# Mutating a minibinder against a Comamonadaceae ATPase

The target is an ATPase from Comamonadaceae, or possibly one domain of it.

Target sequence: MHHAPFTISRLLKAPRPLVWEVYSSPAHLQHWLGPKGSTVTHSQLDFREGGSYHYAMTLEGGMELWGKWLFLELQAPEKLVLVQCFSDPQGGATRNPWAAGWPMYTHSTTTLTEQDGGTLMTLVWAPHEASAEEEALFAASHDSMRQGWSGNIDVLEDYLSLLQTA

Starting binder: SARELIEFIIRMLERVADGSGIFDKLKTVIAHIFFIAAQIGAMSEDIFEELELLDEAVDARNPELTREHRRRLIELLREEARRE

Structure prediction before any mutation:
């Protein structure tokens, strides 16, 4: 069964070098990594091909989650390719604690293209080394993914606006 | 678990008190629910539609629609928790 990947794009009102900086710095990542009102409680970045980002956040209401990214390809200032998973506090990969059929690993490609005085950000997101069942669940979830990512991109836009008003 | 996550979502919705600041507080909760939904894949279509209606009501700062859609969303989530 063929499943198209998830794709979302947004024209960001910020220059590409600034957008790249907020993706590539733990000082910036913590301000937009999660939904508004969440708090990043761990942030350890090794920003290089073969490096990783290990983080934790506390959601509004007190639930904690841990995640990890593995960087596969970094072409500053325009392309970021990574694999991601949930993790334990020691940096070990774990499965999604809430959804048994979710892929353990997902793969994302983010590209940044200068456009119309801003930056067109495009994210392509897909299961990574997943079973057919896991691929089917991921493919069935694109509508909820779009709303979640759209909200996260709104947080990013607000953060970029804040950085530019100083 | 799925049940634990649904119960966490219900608690976030129920803890927002009526009164001053309700729309801003609910906007934060709604953002968390959308973030969570992206992590688990699917909510039922009914739950997702009701969440979108609540989000619209909160953006419009409409107190009657906000109350109605929060109540309906909690009812649907409770039904979903029972299935889990």
């Amino acid at each position: 069964m063929h499943h198209a990947p998830f794709t979302i794009s947004r024209l960001l009102k910020a220059p590409r070098p600034l957008v790249w900086e907020v993706y590539s710095s733990p000082a910036h990542l913590q301000h937009w990594l999660g939904p508004k009102g969440s708090t990043v409680t761990h942030s350890q970045l090794d920003f290089r091909e073969g490096g990783s980002y290990h983080y934790a956040m506390t959601l509004e209401g007190g639930m904690e989650l841990w995640g990890k990214w593995l960087f596969l390809e970094l072409q500053a200032p325009e392309k970021l390719v990574l694999v991601q998973c949930f993790s334990d506090p020691q940096g070990g990969a774990t499965r999604n604690p809430w959804a048994a059929g979710w892929p353990m690993y997902t793969h994302s490609t983010t590209t940044l293209t200068e456009q119309d005085g801003g930056t067109l950000m495009t994210l392509v997101w897909a299961p990574h080394e997943a079973s057919a069942e896991e691929e089917a669940l991921f493919a069935a979830s694109h509508d909820s993914m779009r709303q979640g990512w759209s909200g996260n991109i709104d947080v990013l836009e607000d953060y970029l606006s804040l950085l530019q008003t100083a | 678990s799925a049940r634990e996550l649904i119960e966490f979502i219900i608690r976030m919705l129920e803890r927002v008190a009526d009164g001053s600041g309700i729309f801003d507080k609910l906007k934060t909760v709604i953002a968390h629910i959308f973030f969570i939904a992206a992590q688990i894949g699917a909510m039922s279509e009914d739950i997702f539609e009701e969440l979108e209606l609540l989000d619209e009501a909160v953006d419009a700062r409409n107190p009657e629609l906000t109350r109605e859609h929060r109540r309906r969303l909690i009812e649907l989530l409770r039904e979903e928790a029972r299935r889990e």

All structures and effects described here are computed, and none was measured by experiment.

1. The binder's Ala37, in helix 2, just grazes the target's Ser144. Can you tell me whether Ala37Asp makes binding better or worse than in the starting design, our baseline? Far worse, the prediction says. The variant has no reliable docked arrangement, so its contacts cannot be read. Perhaps a charged carboxylate is too costly to bury here.

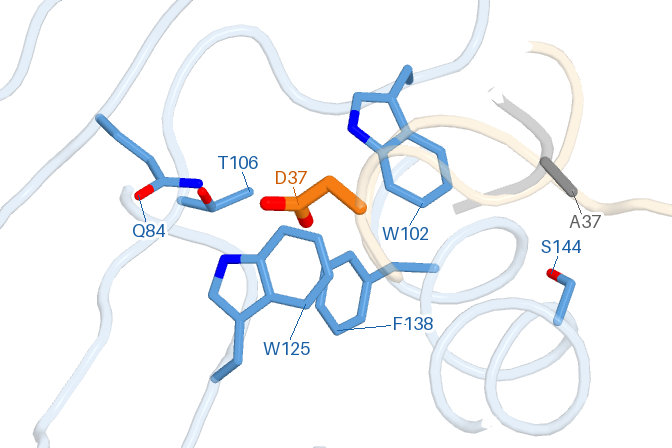
Ala37Asp is overlaid on the earlier design's pose near the target's Trp125 and Ser144, with the old side chain gray, the new one orange and target residues blue. Only one of the repeated predictions is pictured each time, with dashes for its possible hydrogen bonds; some don't hold up in repeat predictions, and the text doesn't count them.

2. Ile36, also in the binder's helix 2, rests against the target's Leu59. How would you rate Ile36Met? Neutral, most likely, so the baseline stays. Methionine meets the same leucine, and either hydrophobic side chain seems able to cover it.

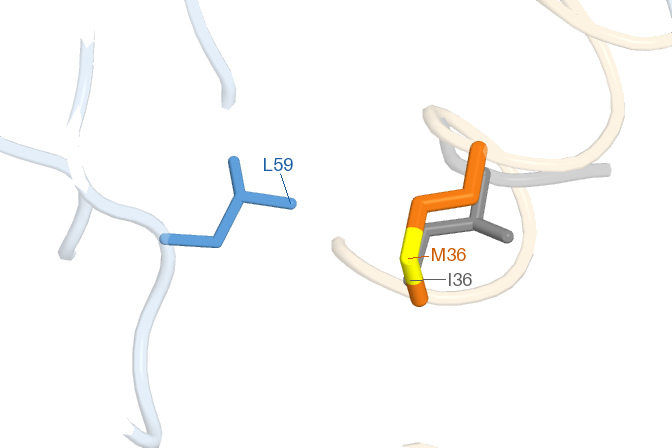
Ile36Met is shown with the target's Leu59.

3. Near the end of helix 2, the binder's Gln39 hydrogen-bonds through its backbone to the target's Asn96. Would Gln39His bind better or worse than the baseline? Better, as modelled, and it becomes the new baseline. Histidine lies against the target's Trp149 and hydrogen-bonds to Asn152, probably because its ring offers both a flat face and polar nitrogens. Contacts shift elsewhere too: the binder's Phe8, Ile36 and Ala38 gain the target's Leu59, Met63 and Met145 respectively, while Thr28, Phe35 and Ala42 lose Glu60, Leu65 and Ser141.

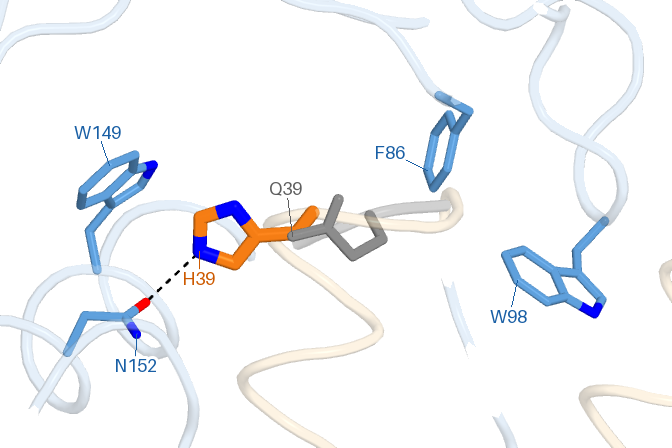
Gln39His is shown with the target's Phe86, Trp98, Trp149 and Asn152.

4. Met12, in the binder's helix 1, only brushes the target's Glu60. Does binding improve or suffer with Met12Arg? It is predicted to suffer, and the mutation is dropped. Yet arginine lies along Glu60, forms a salt bridge with it and hydrogen-bonds to its backbone. These contacts do not explain the result, though pairing charges does carry a cost in displaced water and lost flexibility.

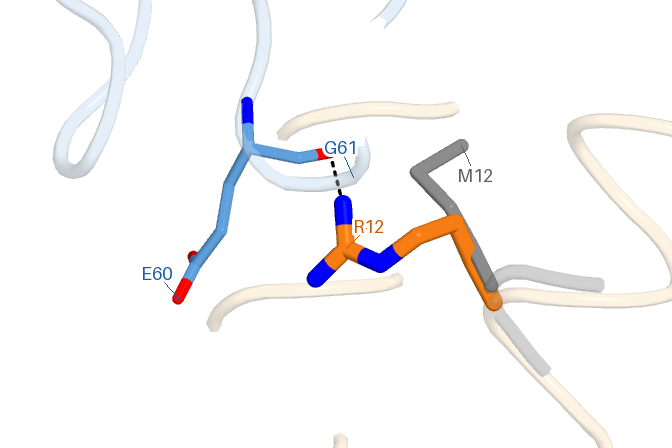
Met12Arg is shown with the target's Glu60 and Gly61.

5. The binder's Ala31, in helix 2, makes glancing contact with the target's Pro35. How should we judge Ala31Trp? Harmful, most likely, so we keep alanine. Tryptophan reaches the target's Gly151, but the binder's Ile36 loses Met63. The bulky ring may prop helix 2 away from its best seating.

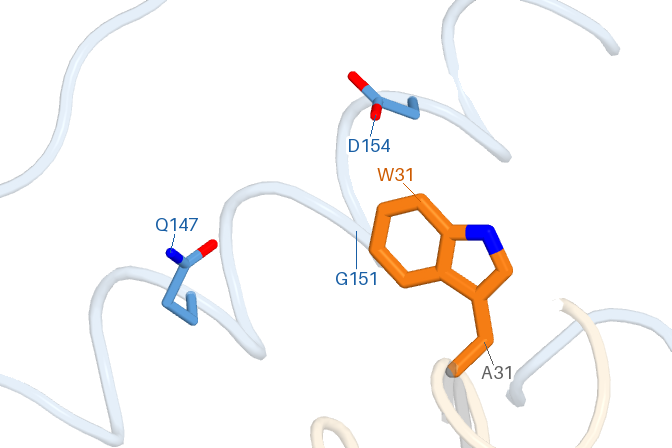
Ala31Trp is shown with the target's Gln147, Gly151 and Asp154.

6. Phe8, in the binder's helix 1, covers the target's Leu59, Gly61 and Met63. Would Phe8Trp hold the target more or less tightly than the baseline? Much less tightly, by prediction, and it is discarded. Tryptophan keeps Leu59 and Met63 but leaves Gly61. Despite some gains elsewhere, the binder's Ile36 loses Met63, and His39 loses both Trp149 and Asn152. The larger ring seems to shift the binder enough to disturb distant contacts.

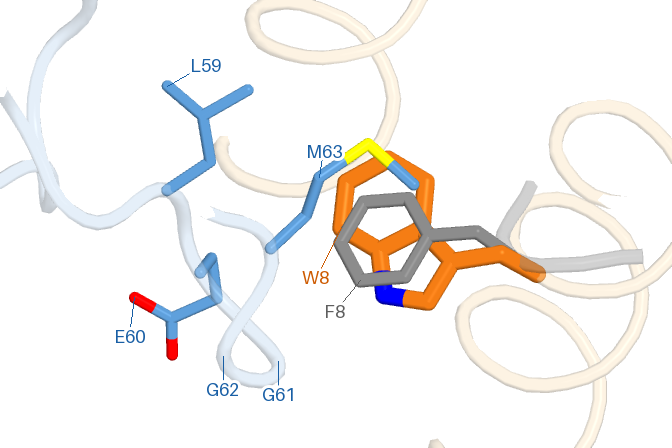
Phe8Trp is shown with the target's stretch from Leu59 to Met63.

7. Back to the binder's Ala37, in light contact with the target's Ser144: is binding better or worse with Ala37Ser? Most likely neither, and alanine stays. The hydroxyl hydrogen-bonds to the backbone of Ser144 without any computed benefit. Taken with the aspartate, this suggests that the position tolerates a small polar group but not a larger, negatively charged one.

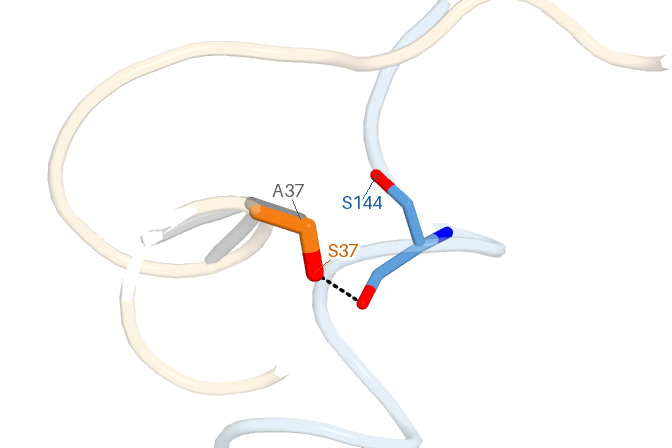
Ala37Ser is shown with the target's Ser144.

8. In the binder's helix 3, Phe48 lies across the target's Asp143, Ser144 and Gln147. What is your rating of Phe48Gln? Neutral, according to the prediction, which leaves the baseline unchanged. Glutamine touches only Ser144 and hydrogen-bonds to it. On such a polar surface, that bond may be a fair exchange for the ring's broader contact.

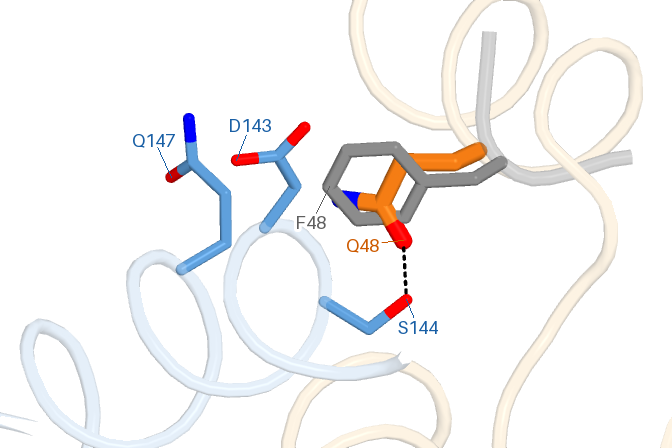
Phe48Gln is shown with the target's Asp143, Ser144 and Gln147.

9. Leu5, in the binder's helix 1, nestles against the target's Met63 and Trp98. Would Leu5Phe bind better or worse than the baseline? Far worse, in the computed comparison, so leucine remains. Phenylalanine keeps Trp98 but loses Met63. The neighbours rearrange as well: the binder's Ile36 trades Met63 for Trp98, and Phe8 loses Leu59. A rigid ring probably fits this hydrophobic cluster less well than a branched chain.

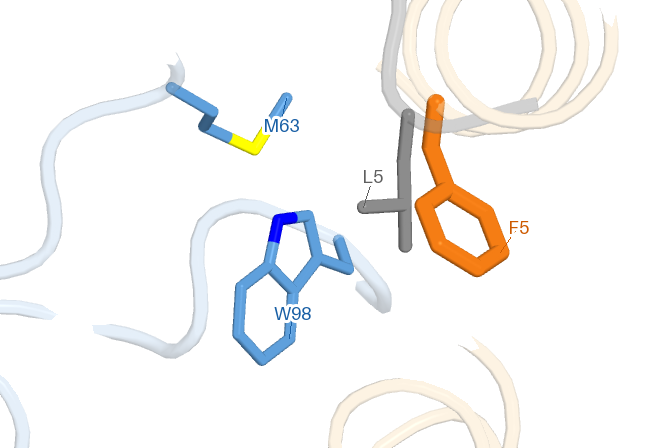
Leu5Phe is shown with the target's Met63 and Trp98.

10. Farther along the binder's helix 1, Arg15 skims the target's Gly61. Can you say which way binding moves with Arg15His? Most likely neither way, and the mutation is not kept. Histidine makes no consistent contact with the target, but arginine apparently had little to lose.

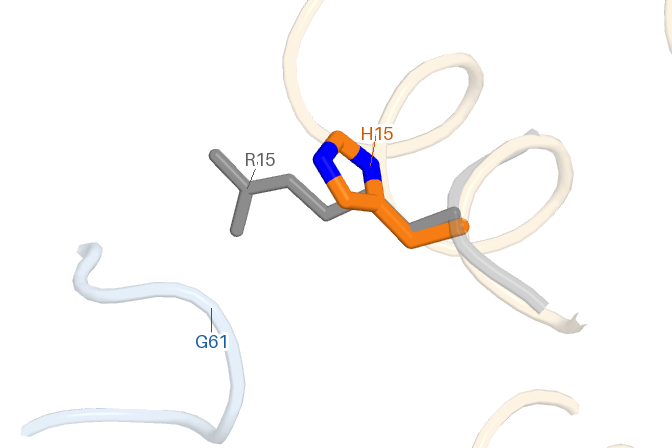
Arg15His is shown with the target's Gly61.

11. At the start of helix 1, the binder's Ala2 shares a backbone-to-backbone hydrogen bond with the target's Trp98. How would you score Ala2Leu? Neutral, as computed, so the baseline stands. Leucine keeps the bond and adds no contact, as we might expect when the main chain does the work.

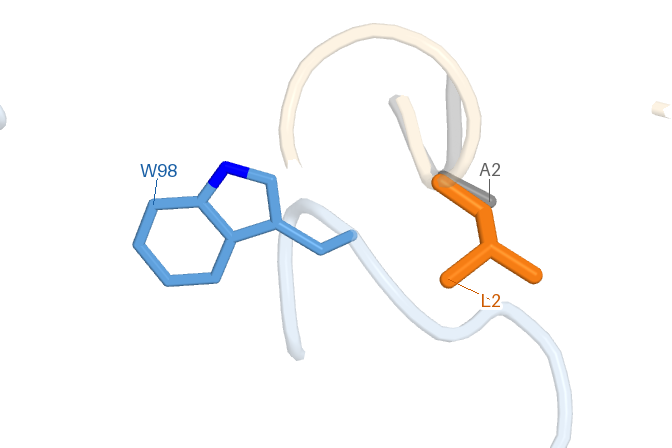
Ala2Leu is shown with the target's Trp98.

12. The binder's Phe34, in helix 2, leans on the target's Gln147. Would Phe34Leu be a stronger or weaker binder than the baseline? Weaker, the prediction says, and phenylalanine stays. Leucine touches both Gln147 and Gly148, but the binder's Ala38 exchanges Met145 for Trp149, and Glu52 loses its hydrogen bond to Gln147. The flat ring may seat the binder better against this target helix, although the contacts give no clear cause.

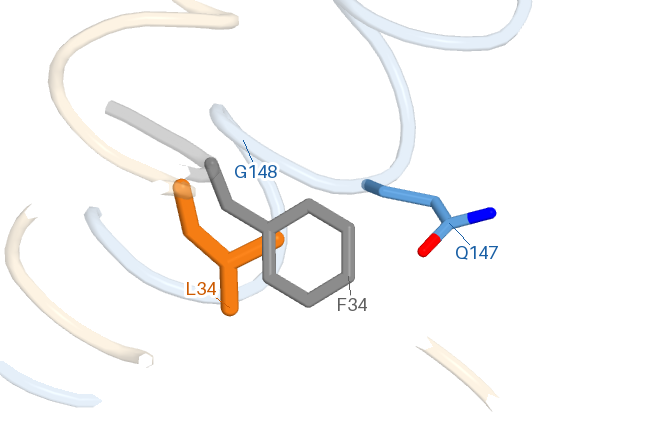
Phe34Leu is shown with the target's Gln147 and Gly148.

13. His32, in the binder's helix 2, touches the target's Pro35, Gly37, Leu59 and Glu60, and hydrogen-bonds to the backbone of Glu60. Does binding get worse or better with His32Asn? Better, most likely, and this variant becomes the baseline. Asparagine gives up Gly37 and Leu59 but hydrogen-bonds to the backbones of both Lys36 and Glu60, while the binder's Thr28 regains Glu60. The compact amide seems well suited to bridging these target loops.

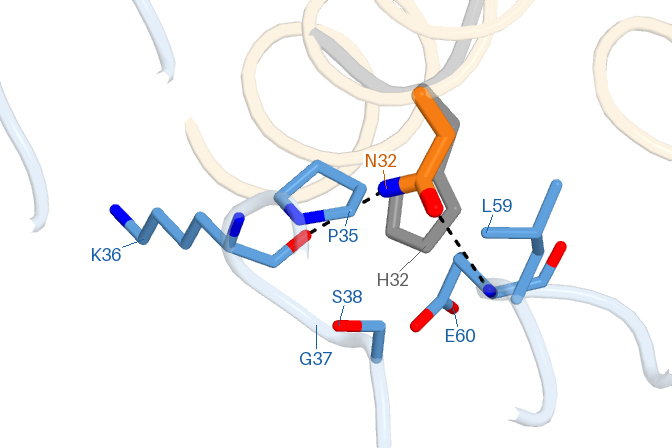
His32Asn is shown with the target's Pro35 to Ser38, Leu59 and Glu60.

14. The binder's Ala38, in helix 2, sits snugly against the target's Met145 and Gly148. How would you rate Ala38Gly? Neutral, by prediction, and we keep alanine. Glycine only grazes those residues, along with Trp125 and Ser144, while the binder's Phe48 picks up Asp143. The methyl group appears to contribute little on balance.

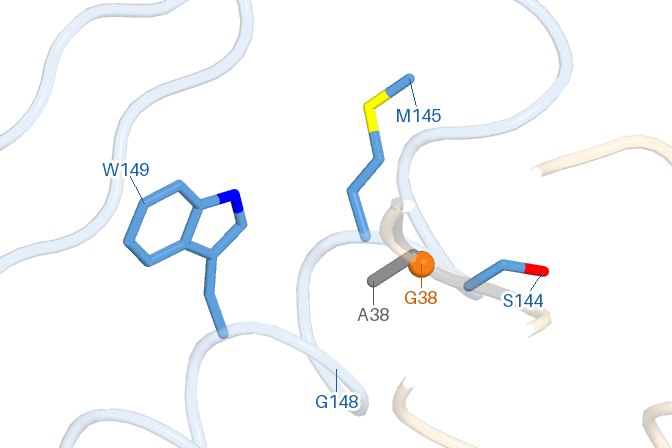
Ala38Gly is shown with the target's Ser144, Met145, Gly148 and Trp149.

15. The binder's His39 lies against the target's Trp149 and hydrogen-bonds to Asn152. Would His39Trp bind better or worse than the baseline? Worse, as modelled, so histidine is retained. Tryptophan spreads over the target's Gln84, Trp125 and Trp149, but the bond to Asn152 disappears, as does the contact between Asn152 and the binder's Phe35. Since glutamine also lacked that bond, the site seems to reward a well-placed polar ring more than sheer surface.

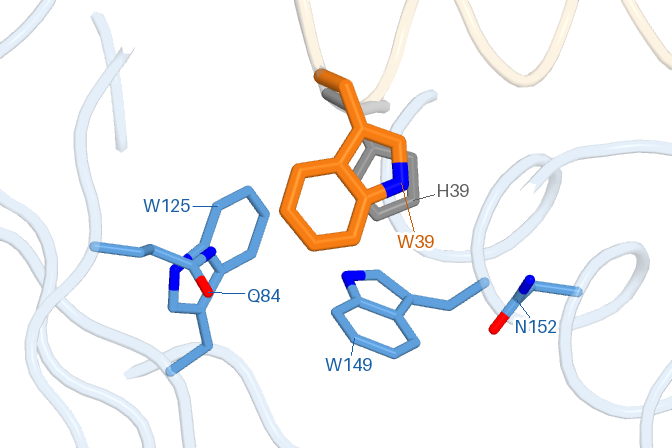
His39Trp is shown with the target's Gln84, Trp125, Trp149 and Asn152.

16. Ile40, at the end of the binder's helix 2, contacts the target's Leu65, Phe86 and Trp98, and its backbone hydrogen-bonds to Asn96. Is binding better or worse with Ile40Val? Most likely neither, and isoleucine stays. The shorter valine loses Leu65 and Phe86 but keeps Trp98 and the backbone bond, which may be the contacts that matter more.

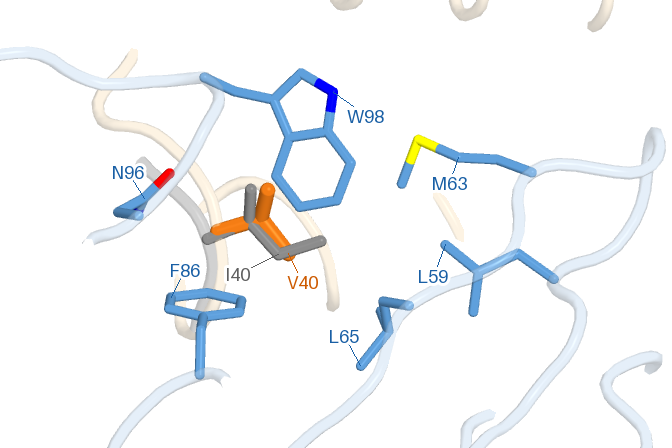
Ile40Val is shown with the target's Leu59, Met63, Leu65, Phe86, Asn96 and Trp98.

The best design overall carries His32Asn + Gln39His. Its interface is confidently modelled, and it is predicted to bind far better than the starting design.

Final binder: SARELIEFIIRMLERVADGSGIFDKLKTVIANIFFIAAHIGAMSEDIFEELELLDEAVDARNPELTREHRRRLIELLREEARRE

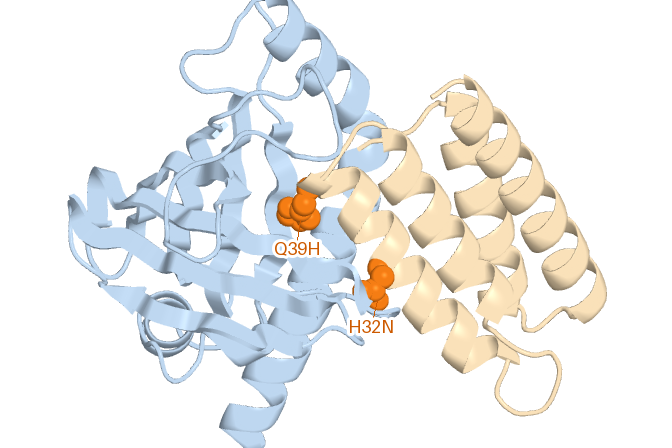
The final complex is shown with the target pale blue, the binder pale orange and the side chains that differ from the start as orange spheres.

What, then, does this target want from a binder? The predictions favor closely fitted hydrophobic side chains over its Leu59, Met63 and Trp98: leucine at binder position 5, phenylalanine at 8, isoleucine or methionine at 36, and isoleucine or valine at 40. They also prefer phenylalanine to leucine at 34, against the target's Gln147. The binder's Phe35 contacts the target's Pro35, Met57, Leu59 and Asn152, though its importance is untested.

The favored polar groups are modest in size and precisely placed. Asparagine at binder position 32 links the backbones of the target's Lys36 and Glu60, and histidine at 39 engages Trp149 and Asn152. Binder positions 37 and 38 do well with small, uncharged residues, while 2, 15 and 48 tolerate the replacements tried.

The predictions argue against phenylalanine at binder position 5, tryptophan at 8, 31 or 39, aspartate at 37 and arginine at 12. On this surface they favor fit over bulk, and an added hydrogen bond or salt bridge does not by itself promise a gain.